User: What is the starting design, and how does it sit on its target?

The target is L-amino acid amidase: MYTISEGYAPFRHYQTWFRICGDINSGLTPLIVAHGGPGCTHDYVDAFRDIALSGRAVIHYDQLGNGRSTHLPQQPADFWEPALFLDELDNLLRHLNIADNYALLGQSWGGMLGAEHAVTQPKGLKALVIANSPASMALWLRGAAELRARLPVEVQQTLLDHEAAGTLHSPEYKAASQVFYQRHVCRLDPCRRKYGALLTLWMPTPRSITR

The starting minibinder is: GPDWGVGVLLDPDGPAIVVFPEGRTVTKEDIVEQVEELYGVEVDDEVERVIERLERRAQEAAESMSDADEFAELLEEVSETAFELRELLRERRR

The predicted pose of the binder on its target:
Amino acid sequence: MYTISEGYAPFRHYQTWFRICGDINSGLTPLIVAHGGPGCTHDYVDAFRDIALSGRAVIHYDQLGNGRSTHLPQQPADFWEPALFLDELDNLLRHLNIADNYALLGQSWGGMLGAEHAVTQPKGLKALVIANSPASMALWLRGAAELRARLPVEVQQTLLDHEAAGTLHSPEYKAASQVFYQRHVCRLDPCRRKYGALLTLWMPTPRSITR
Amino acid sequence: GPDWGVGVLLDPDGPAIVVFPEGRTVTKEDIVEQVEELYGVEVDDEVERVIERLERRAQEAAESMSDADEFAELLEEVSETAFELRELLRERRR
Repeated sequence: MYTISEGYAPFRHYQTWFRICGDINSGLTPLIVAHGGPGCTHDYVDAFRDIALSGRAVIHYDQLGNGRSTHLPQQPADFWEPALFLDELDNLLRHLNIADNYALLGQSWGGMLGAEHAVTQPKGLKALVIANSPASMALWLRGAAELRARLPVEVQQTLLDHEAAGTLHSPEYKAASQVFYQRHVCRLDPCRRKYGALLTLWMPTPRSITR
Repeated sequence: GPDWGVGVLLDPDGPAIVVFPEGRTVTKEDIVEQVEELYGVEVDDEVERVIERLERRAQEAAESMSDADEFAELLEEVSETAFELRELLRERRR
């Protein structure tokens, strides 16, 4: 139904992987989807790609340090500041030549990233969607703990054991985290009608395209 | 210039907040309509109080777009209130 392409945007000495679902030149404002974190990839928000069935291009990317983008396991904690990810987003928008006309959807951490991006009032941002993400990490952590407690006991124990050991990059921890995100974060299968309708009904007439 | 609007979608699987440069801010009437459509429950006094708070916080966030720290803080309050409302409605639907 829609084409899929992917590539890498150079970002500093690194690469940001992205995937385009649909035609970025369709005349409808493209939608960038920012995954949550930490330790997430586009996989946890992949269902939003089906918004492309409405004709609007949907672009996913893996934020630096995650998924198919450059991994930097030796960087200190202060390297991973919000400004880094805001710069990465800006770089990707320029790379795709959509910085003057885009919508942004963020889930979890991606929603907080989107809010920080929107407060600068970039002229090309036509809509920001904060999906299943309070604008507060504290509120999200309360909700996440409740949902985490509903996981199978074995998965809960794996998460706890690796957190206590500090082995958050182990394959076992990542697999257990994926169960949580598949059940509770990515399970928020965005109703294509609801999110597509939200963008259509609440987004103004596309001025940047029509003049 | 264009006014920013703050919308809320009360999806039972998780609320979404939408910010539009020329959009409109959600009203109590919009929220009541979603409650009835998406949850199928009646608006009682407790639900109505949370609805009114959500409307108020969305309007405050929409008015704060020129102050980044205030905007982020008010969006936290909108999100918290939307989450509270959704949990209350899920309890009513049970």

Model: The binder's second strand pairs with the target's strand around Leu128 and Ile130 through backbone hydrogen bonds, while its third helix rests against the target's Val119, Ala135 and Leu139. All structures and binding outcomes here are computed predictions, with no measurements behind them.

User: Is Pro21Arg + Glu37Arg bad news for predicted binding?

Model: No, it is predicted to be good news, and this becomes the best design so far. Pro21 only leans on the target's Lys126. Arg21 supplies the backbone NH that proline lacks, pairs with Lys126 despite their like charges, and hydrogen-bonds to the backbone of Pro122, Lys123 and Leu125. That probably drives the gain, since position 37 stays off the interface, though neither mutation is tried alone.

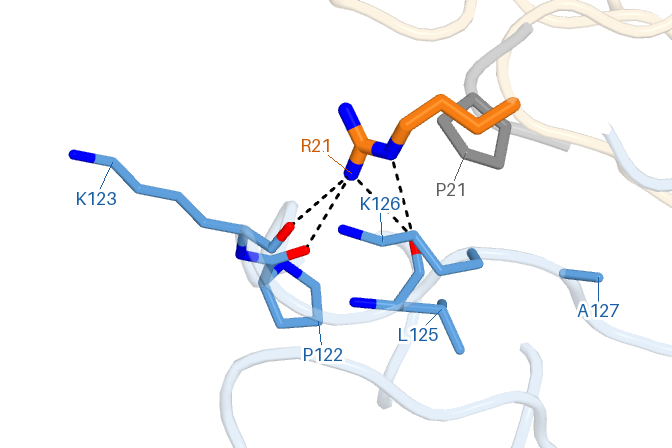
Pro21Arg near target Pro122, Leu125 and Lys126, with the old side chain gray, the new one orange and target residues blue. Throughout, dashed lines are the polar contacts of just the one model drawn; a bond that most other predictions lack is treated as absent in the text.

User: How would Ile17Val + Ala72Leu fare against the best design so far?

Model: It is predicted to be on par, so it is not kept. Val17 loses the backbone hydrogen bond to target Ile130, while the larger Leu72 reaches target Met112. Gains and losses may cancel.

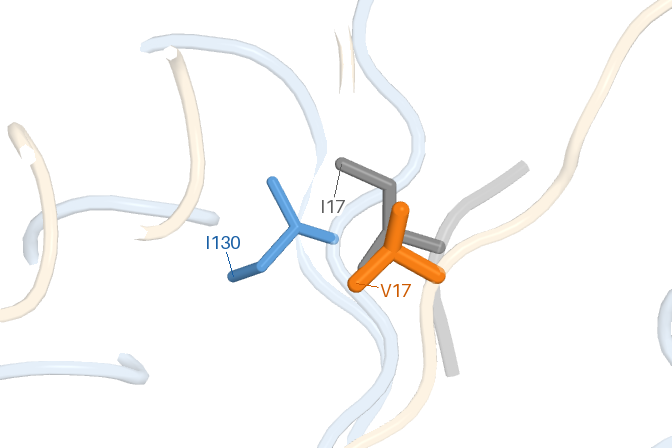
Ile17Val beside target Ile130.

User: Is the Phe20Tyr + Ser66Asp variant predicted to bind more weakly or more strongly?

Model: Probably neither, so nothing carries forward. Tyr20 keeps target Ala127 but gives up phenylalanine's greasy contacts with Leu198, Leu199, Trp202 and Met203, suggesting these are dispensable. Position 66 only grazes target Gln121 either way.

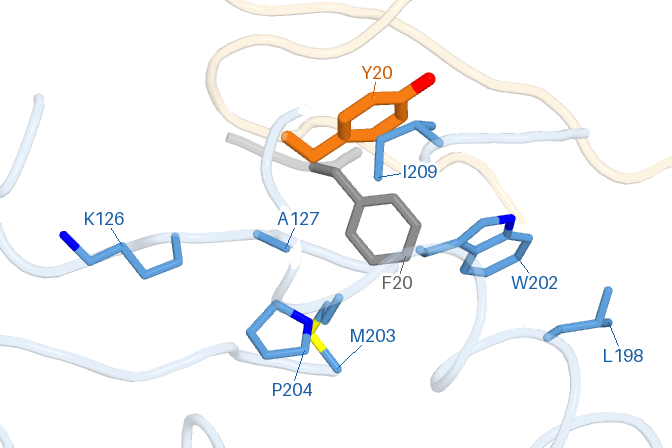
Phe20Tyr near target Ala127, Leu198 and Trp202.

User: Would you keep Asp11Tyr + Arg21Trp or drop it?

Model: Drop it; predicted binding suffers. Tyr11 trades a salt bridge with target Lys194 for packing against Lys194 and Tyr195, and the binder shifts. Trp21 still pairs with target Lys126 but loses the bonds to the neighboring loop's backbone. Either polar loss could be responsible.

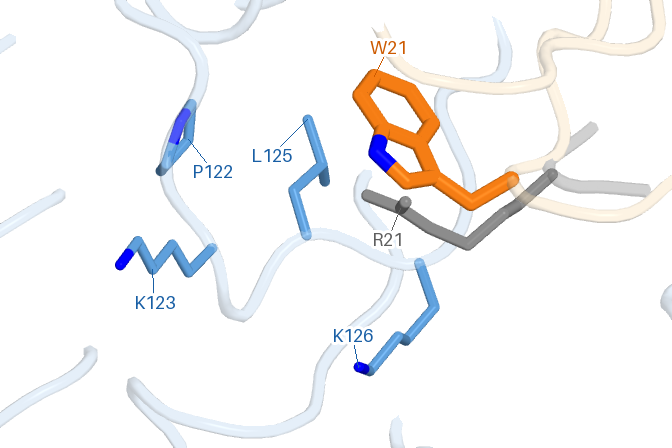
Arg21Trp beside target Pro122, Lys123, Leu125 and Lys126.

User: Is predicted binding preserved, improved or reduced after Gly14Met + Ala16Phe + Glu76Gln?

Model: Improved, by prediction, making this the best design so far. Where glycine offers no side chain, Met14 lies against target Ala131, Asn132, Cys186 and Leu188. Phe16 leaves alanine's partner, target Tyr195, for Phe48, Val129 and Ala131. As the binder resettles, Gln76 moves from target Pro134, Ala135 and Leu139 to Met137 and Leu141. Burying more nonpolar surface plausibly helps, but the credit cannot be divided.

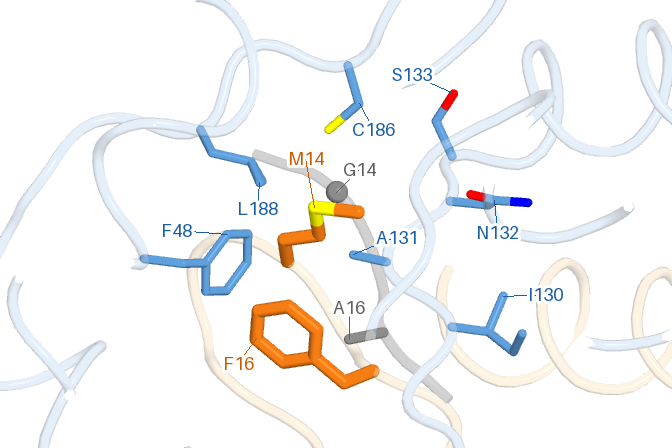
Ala16Phe and Gly14Met among target Phe48, Ala131, Asn132 and Leu188.

User: Does Phe16Trp + Glu33Asp spell trouble?

Model: Yes, predicted binding is far worse, so it is discarded. Trp16 retains phenylalanine's partners and adds target Tyr195, but the binder moves and its Met14 loses target Ala131 and Cys186. With position 33 away from the interface, the larger ring is the likelier culprit.

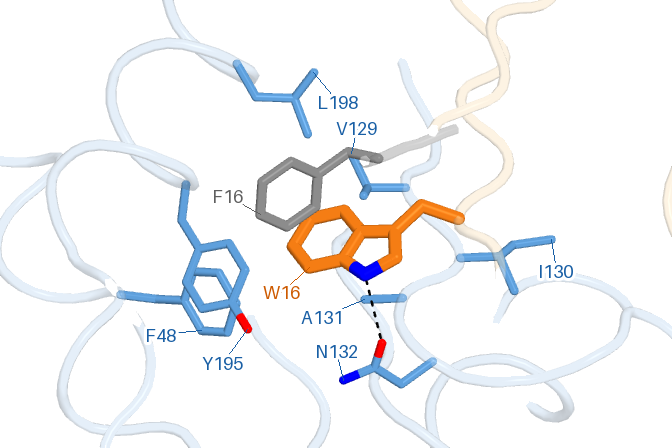
Phe16Trp near target Phe48, Val129, Ala131 and Tyr195.

User: How would a binder carrying Asp13Asn + Val19Asn + Ala68Pro compare?

Model: It is expected to do far worse, so we leave it. Neutral Asn13 loses the salt bridge to target Lys194. Asn19 keeps its backbone bond to target Leu128 but no longer packs against it. Pro68 still touches target Val119, though proline may strain the third helix. Any of these could contribute.

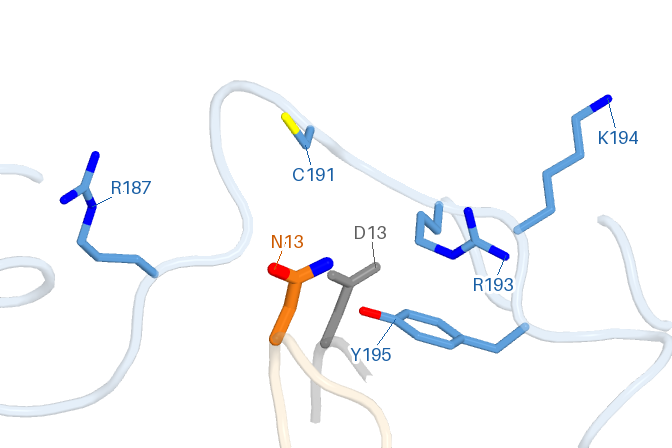
Asp13Asn near target Arg187, Arg193, Lys194 and Tyr195.

User: Is predicted binding weaker or stronger with Trp4Gln + Val19Ile + Arg21Gln?

Model: Much weaker, by prediction, and it is set aside. No reliable bound arrangement emerges, so the new contacts are unknown. The mutations remove Trp4's ring from target Leu125, enlarge the side chain against Leu128, and take away the arginine that bonds to the target's loop. Which matters most is unresolved.

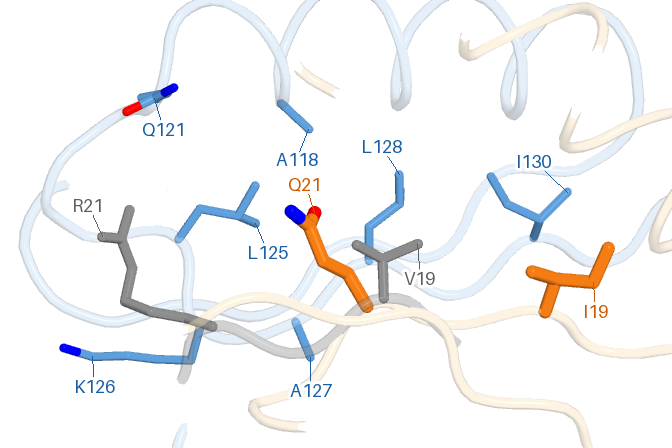
Arg21Gln and Val19Ile, laid onto the earlier design's pose, near target Leu125, Lys126 and Leu128.

User: Keep or drop Asp13Ser + Phe16Gln + Phe83Tyr?

Model: Drop it; predicted binding falls sharply. Ser13 loses target Lys194, and Tyr83 leaves target Ser133 and Pro134. Gln16 hydrogen-bonds to target Asn132 and Tyr195 but abandons Phe48 and Val129 in a shifted pose. The new bonds apparently cannot repay the combined losses.

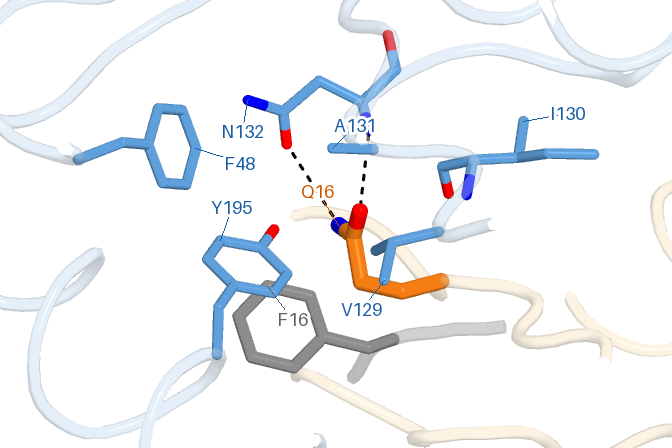
Phe16Gln near target Phe48, Val129, Asn132 and Tyr195.

User: What becomes of binding after Val18Thr + Val19Pro + Phe20Trp?

Model: It is predicted to be greatly reduced, with no credible pose, so these are discarded. Beforehand, Val18 rests on target Val129, Val19 pairs with Leu128, and Phe20 merely brushes Lys126 and Leu201. Proline cannot donate a backbone hydrogen bond, so Pro19 may break the pairing, although the polar Thr18 and bulky Trp20 could also hurt.

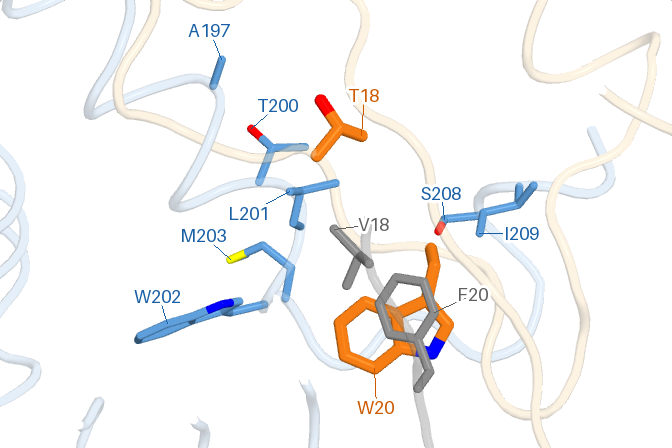
Phe20Trp and Val18Thr, laid onto the earlier design's pose, near target Leu201, Trp202 and Met203.

User: Is Val18Met + Glu80Thr expected to be bad for binding?

Model: Neither good nor bad, by prediction, so it is not adopted. The longer Met18 keeps target Val129 and reaches Trp202, while position 80 trades a faint touch on target Pro134 for one on Arg142. The binder shifts and its Asp13 gains a salt bridge with target Arg192, without evident benefit.

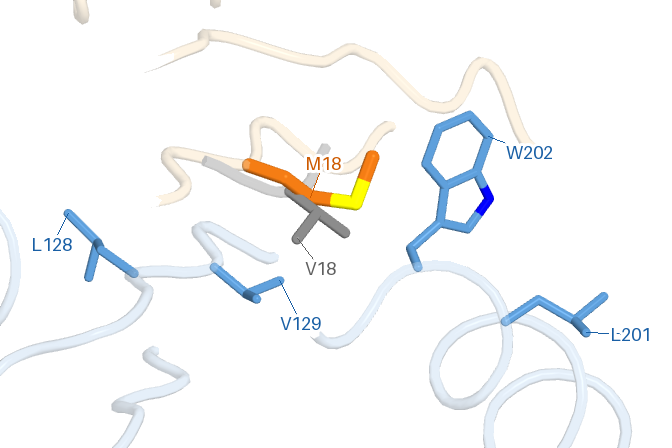
Val18Met beside target Val129 and Trp202.

User: How would Phe20Arg + Met65Ile fare?

Model: It is predicted to do better, and it becomes the best design so far. Phe20 is hardly engaged, and Arg20 only skims target Lys126, Ala127 and the stretch from Trp202 to Thr205. Ile65 rests on target Gln121 in place of Ala118. Arginine may suit an exposed position, but these contacts do not really explain the gain.

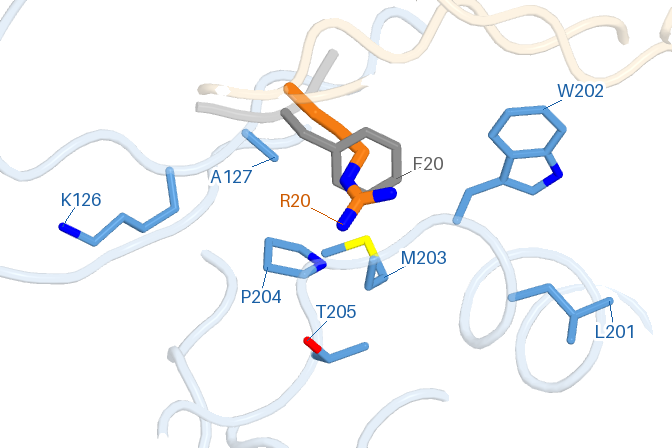
Phe20Arg near target Lys126, Ala127 and Trp202 through Thr205.

User: Would Val19Ile + Ala68Arg weaken or strengthen predicted binding?

Model: Probably neither, so it is not kept. Ile19 keeps the backbone bond and adds packing against target Leu128 and Ile130. Arg68 stays on target Val119 and forms a salt bridge with Glu116. The pose shifts, and the extra contacts bring no predicted advantage.

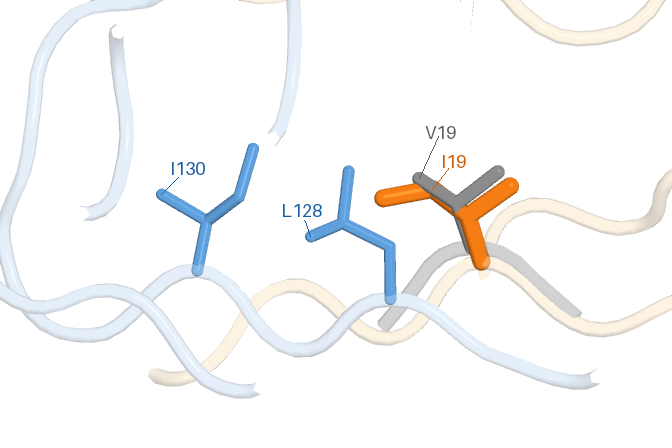
Val19Ile beside target Leu128 and Ile130.

User: Would you keep Glu22Asp + Glu87Asp?

Model: It makes little difference; predicted binding holds level, so the best design so far stands. Both mutations shorten an acidic side chain with no lasting target contact. The binder moves and its Val18 loses target Trp202, apparently harmlessly.

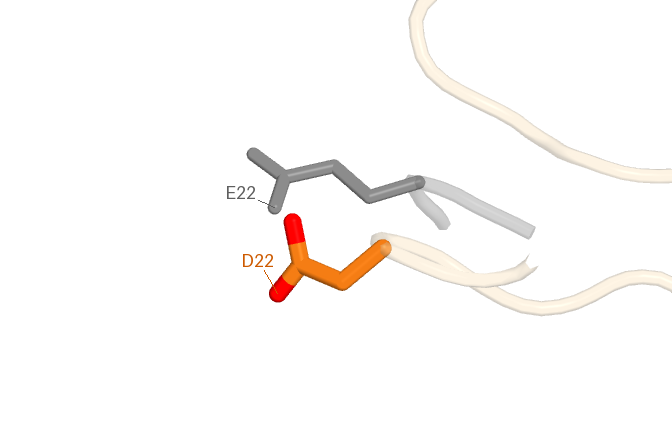
Glu22Asp, with no target residue close enough to be drawn.

User: Does Val8Ile + Pro15Tyr preserve, improve or reduce predicted binding?

Model: It preserves predicted binding and is not carried forward. Ile8 comes just within reach of target Trp202. Where Pro15 only grazes target Ile130, Tyr15 packs against Asn132 and forms a backbone bond with it. That added bond seems to matter little.

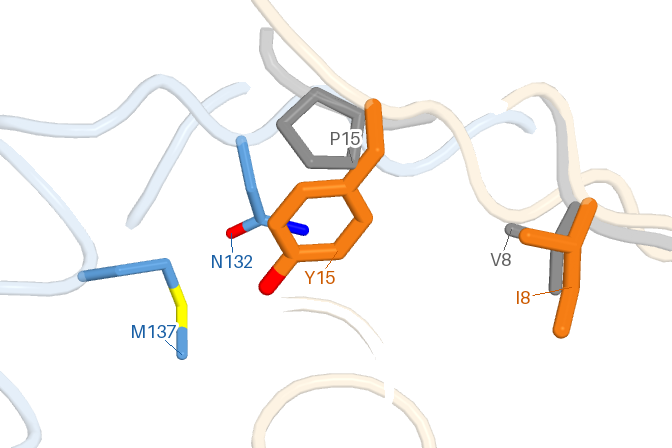
Pro15Tyr and Val8Ile, shown with target Asn132 and Met137.

User: Is Asp3Arg + Val19Ile + Glu87Asp bad news?

Model: No, the prediction improves, giving a new best design so far. Ile19 adds packing on target Leu128 to its backbone bond, while positions 3 and 87 stay out of contact. The binder's Asp13 loses target Lys194, and its Val18 loses Trp202. Snugger packing may help, but Val19Ile brings no gain alongside Ala68Arg, so the credit stays with the combination.

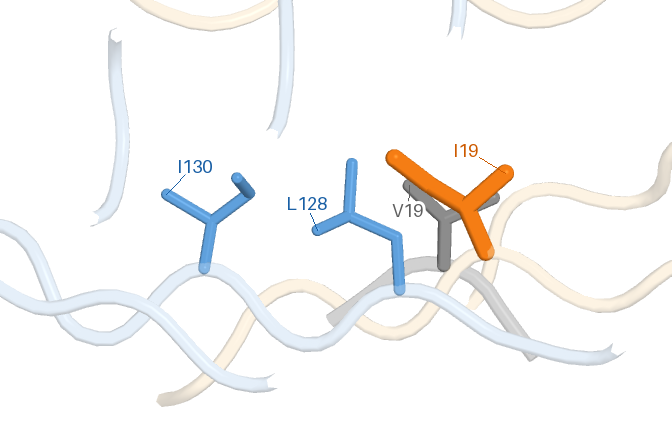
Val19Ile against target Leu128 and Ile130.

User: How would Phe16Met + Val18Thr + Arg21Met compare?

Model: It is expected to do worse, so it is dropped. Met16 keeps target Val129 and Ala131 but loses Phe48. Met21 keeps the pairing with target Lys126 but loses the bonds to Pro122 and Leu125. Thr18 goes from grazing target Leu128 to resting on Trp202 as the binder shifts. The lost aromatic contact and hydrogen bonds plausibly outweigh the new packing.

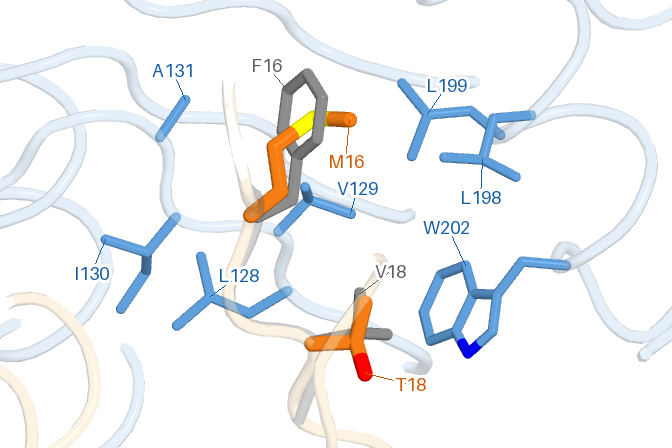
Phe16Met and Val18Thr near target Val129, Ala131 and Trp202, with the old binder laid onto the new pose.

User: Which design is best overall?

Model: The one from round 16, predicted to bind far better than the start, with a confidently modelled interface. It carries Asp3Arg + Gly14Met + Ala16Phe + Val19Ile + Phe20Arg + Pro21Arg + Glu37Arg + Met65Ile + Glu76Gln + Glu87Asp.

Its sequence is: GPRWGVGVLLDPDMPFIVIRREGRTVTKEDIVEQVERLYGVEVDDEVERVIERLERRAQEAAESISDADEFAELLQEVSETAFELRDLLRERRR

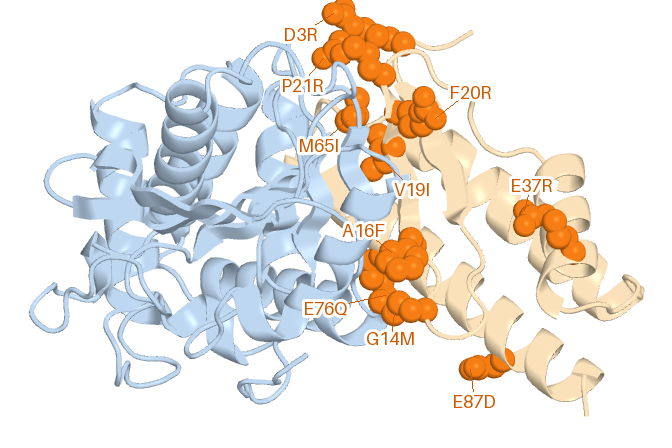
The whole final complex, with the target pale blue, the binder pale orange and side chains that differ from the start as orange spheres.

User: What does this target want from a binder?

Model: The predictions favor a strand whose positions 17, 19 and 21 pair with the target's Ile130, Leu128 and Lys126. Along it, they favor phenylalanine at 16 against target Phe48, a branched hydrophobic residue at 19, and arginine at 21 to bond with the backbone of target Pro122 and Leu125. At the flanks, the binder's Met14 covers target Ala131 and Asn132, and its Trp4 covers Leu125.

The third helix adds mostly nonpolar packing: Ala68 and Phe71 on target Val119, Ala72, Leu75 and Gln76 around target Met137 and Leu141, and Phe83 on target Pro134. Binder positions 18 and 20 look more tolerant, and extra salt bridges do not reliably help.

The predictions disfavor variants that replace Phe16 or Arg21, put asparagine or proline at 19, or put proline at 68. Since mutations always come in groups, these preferences remain inferences.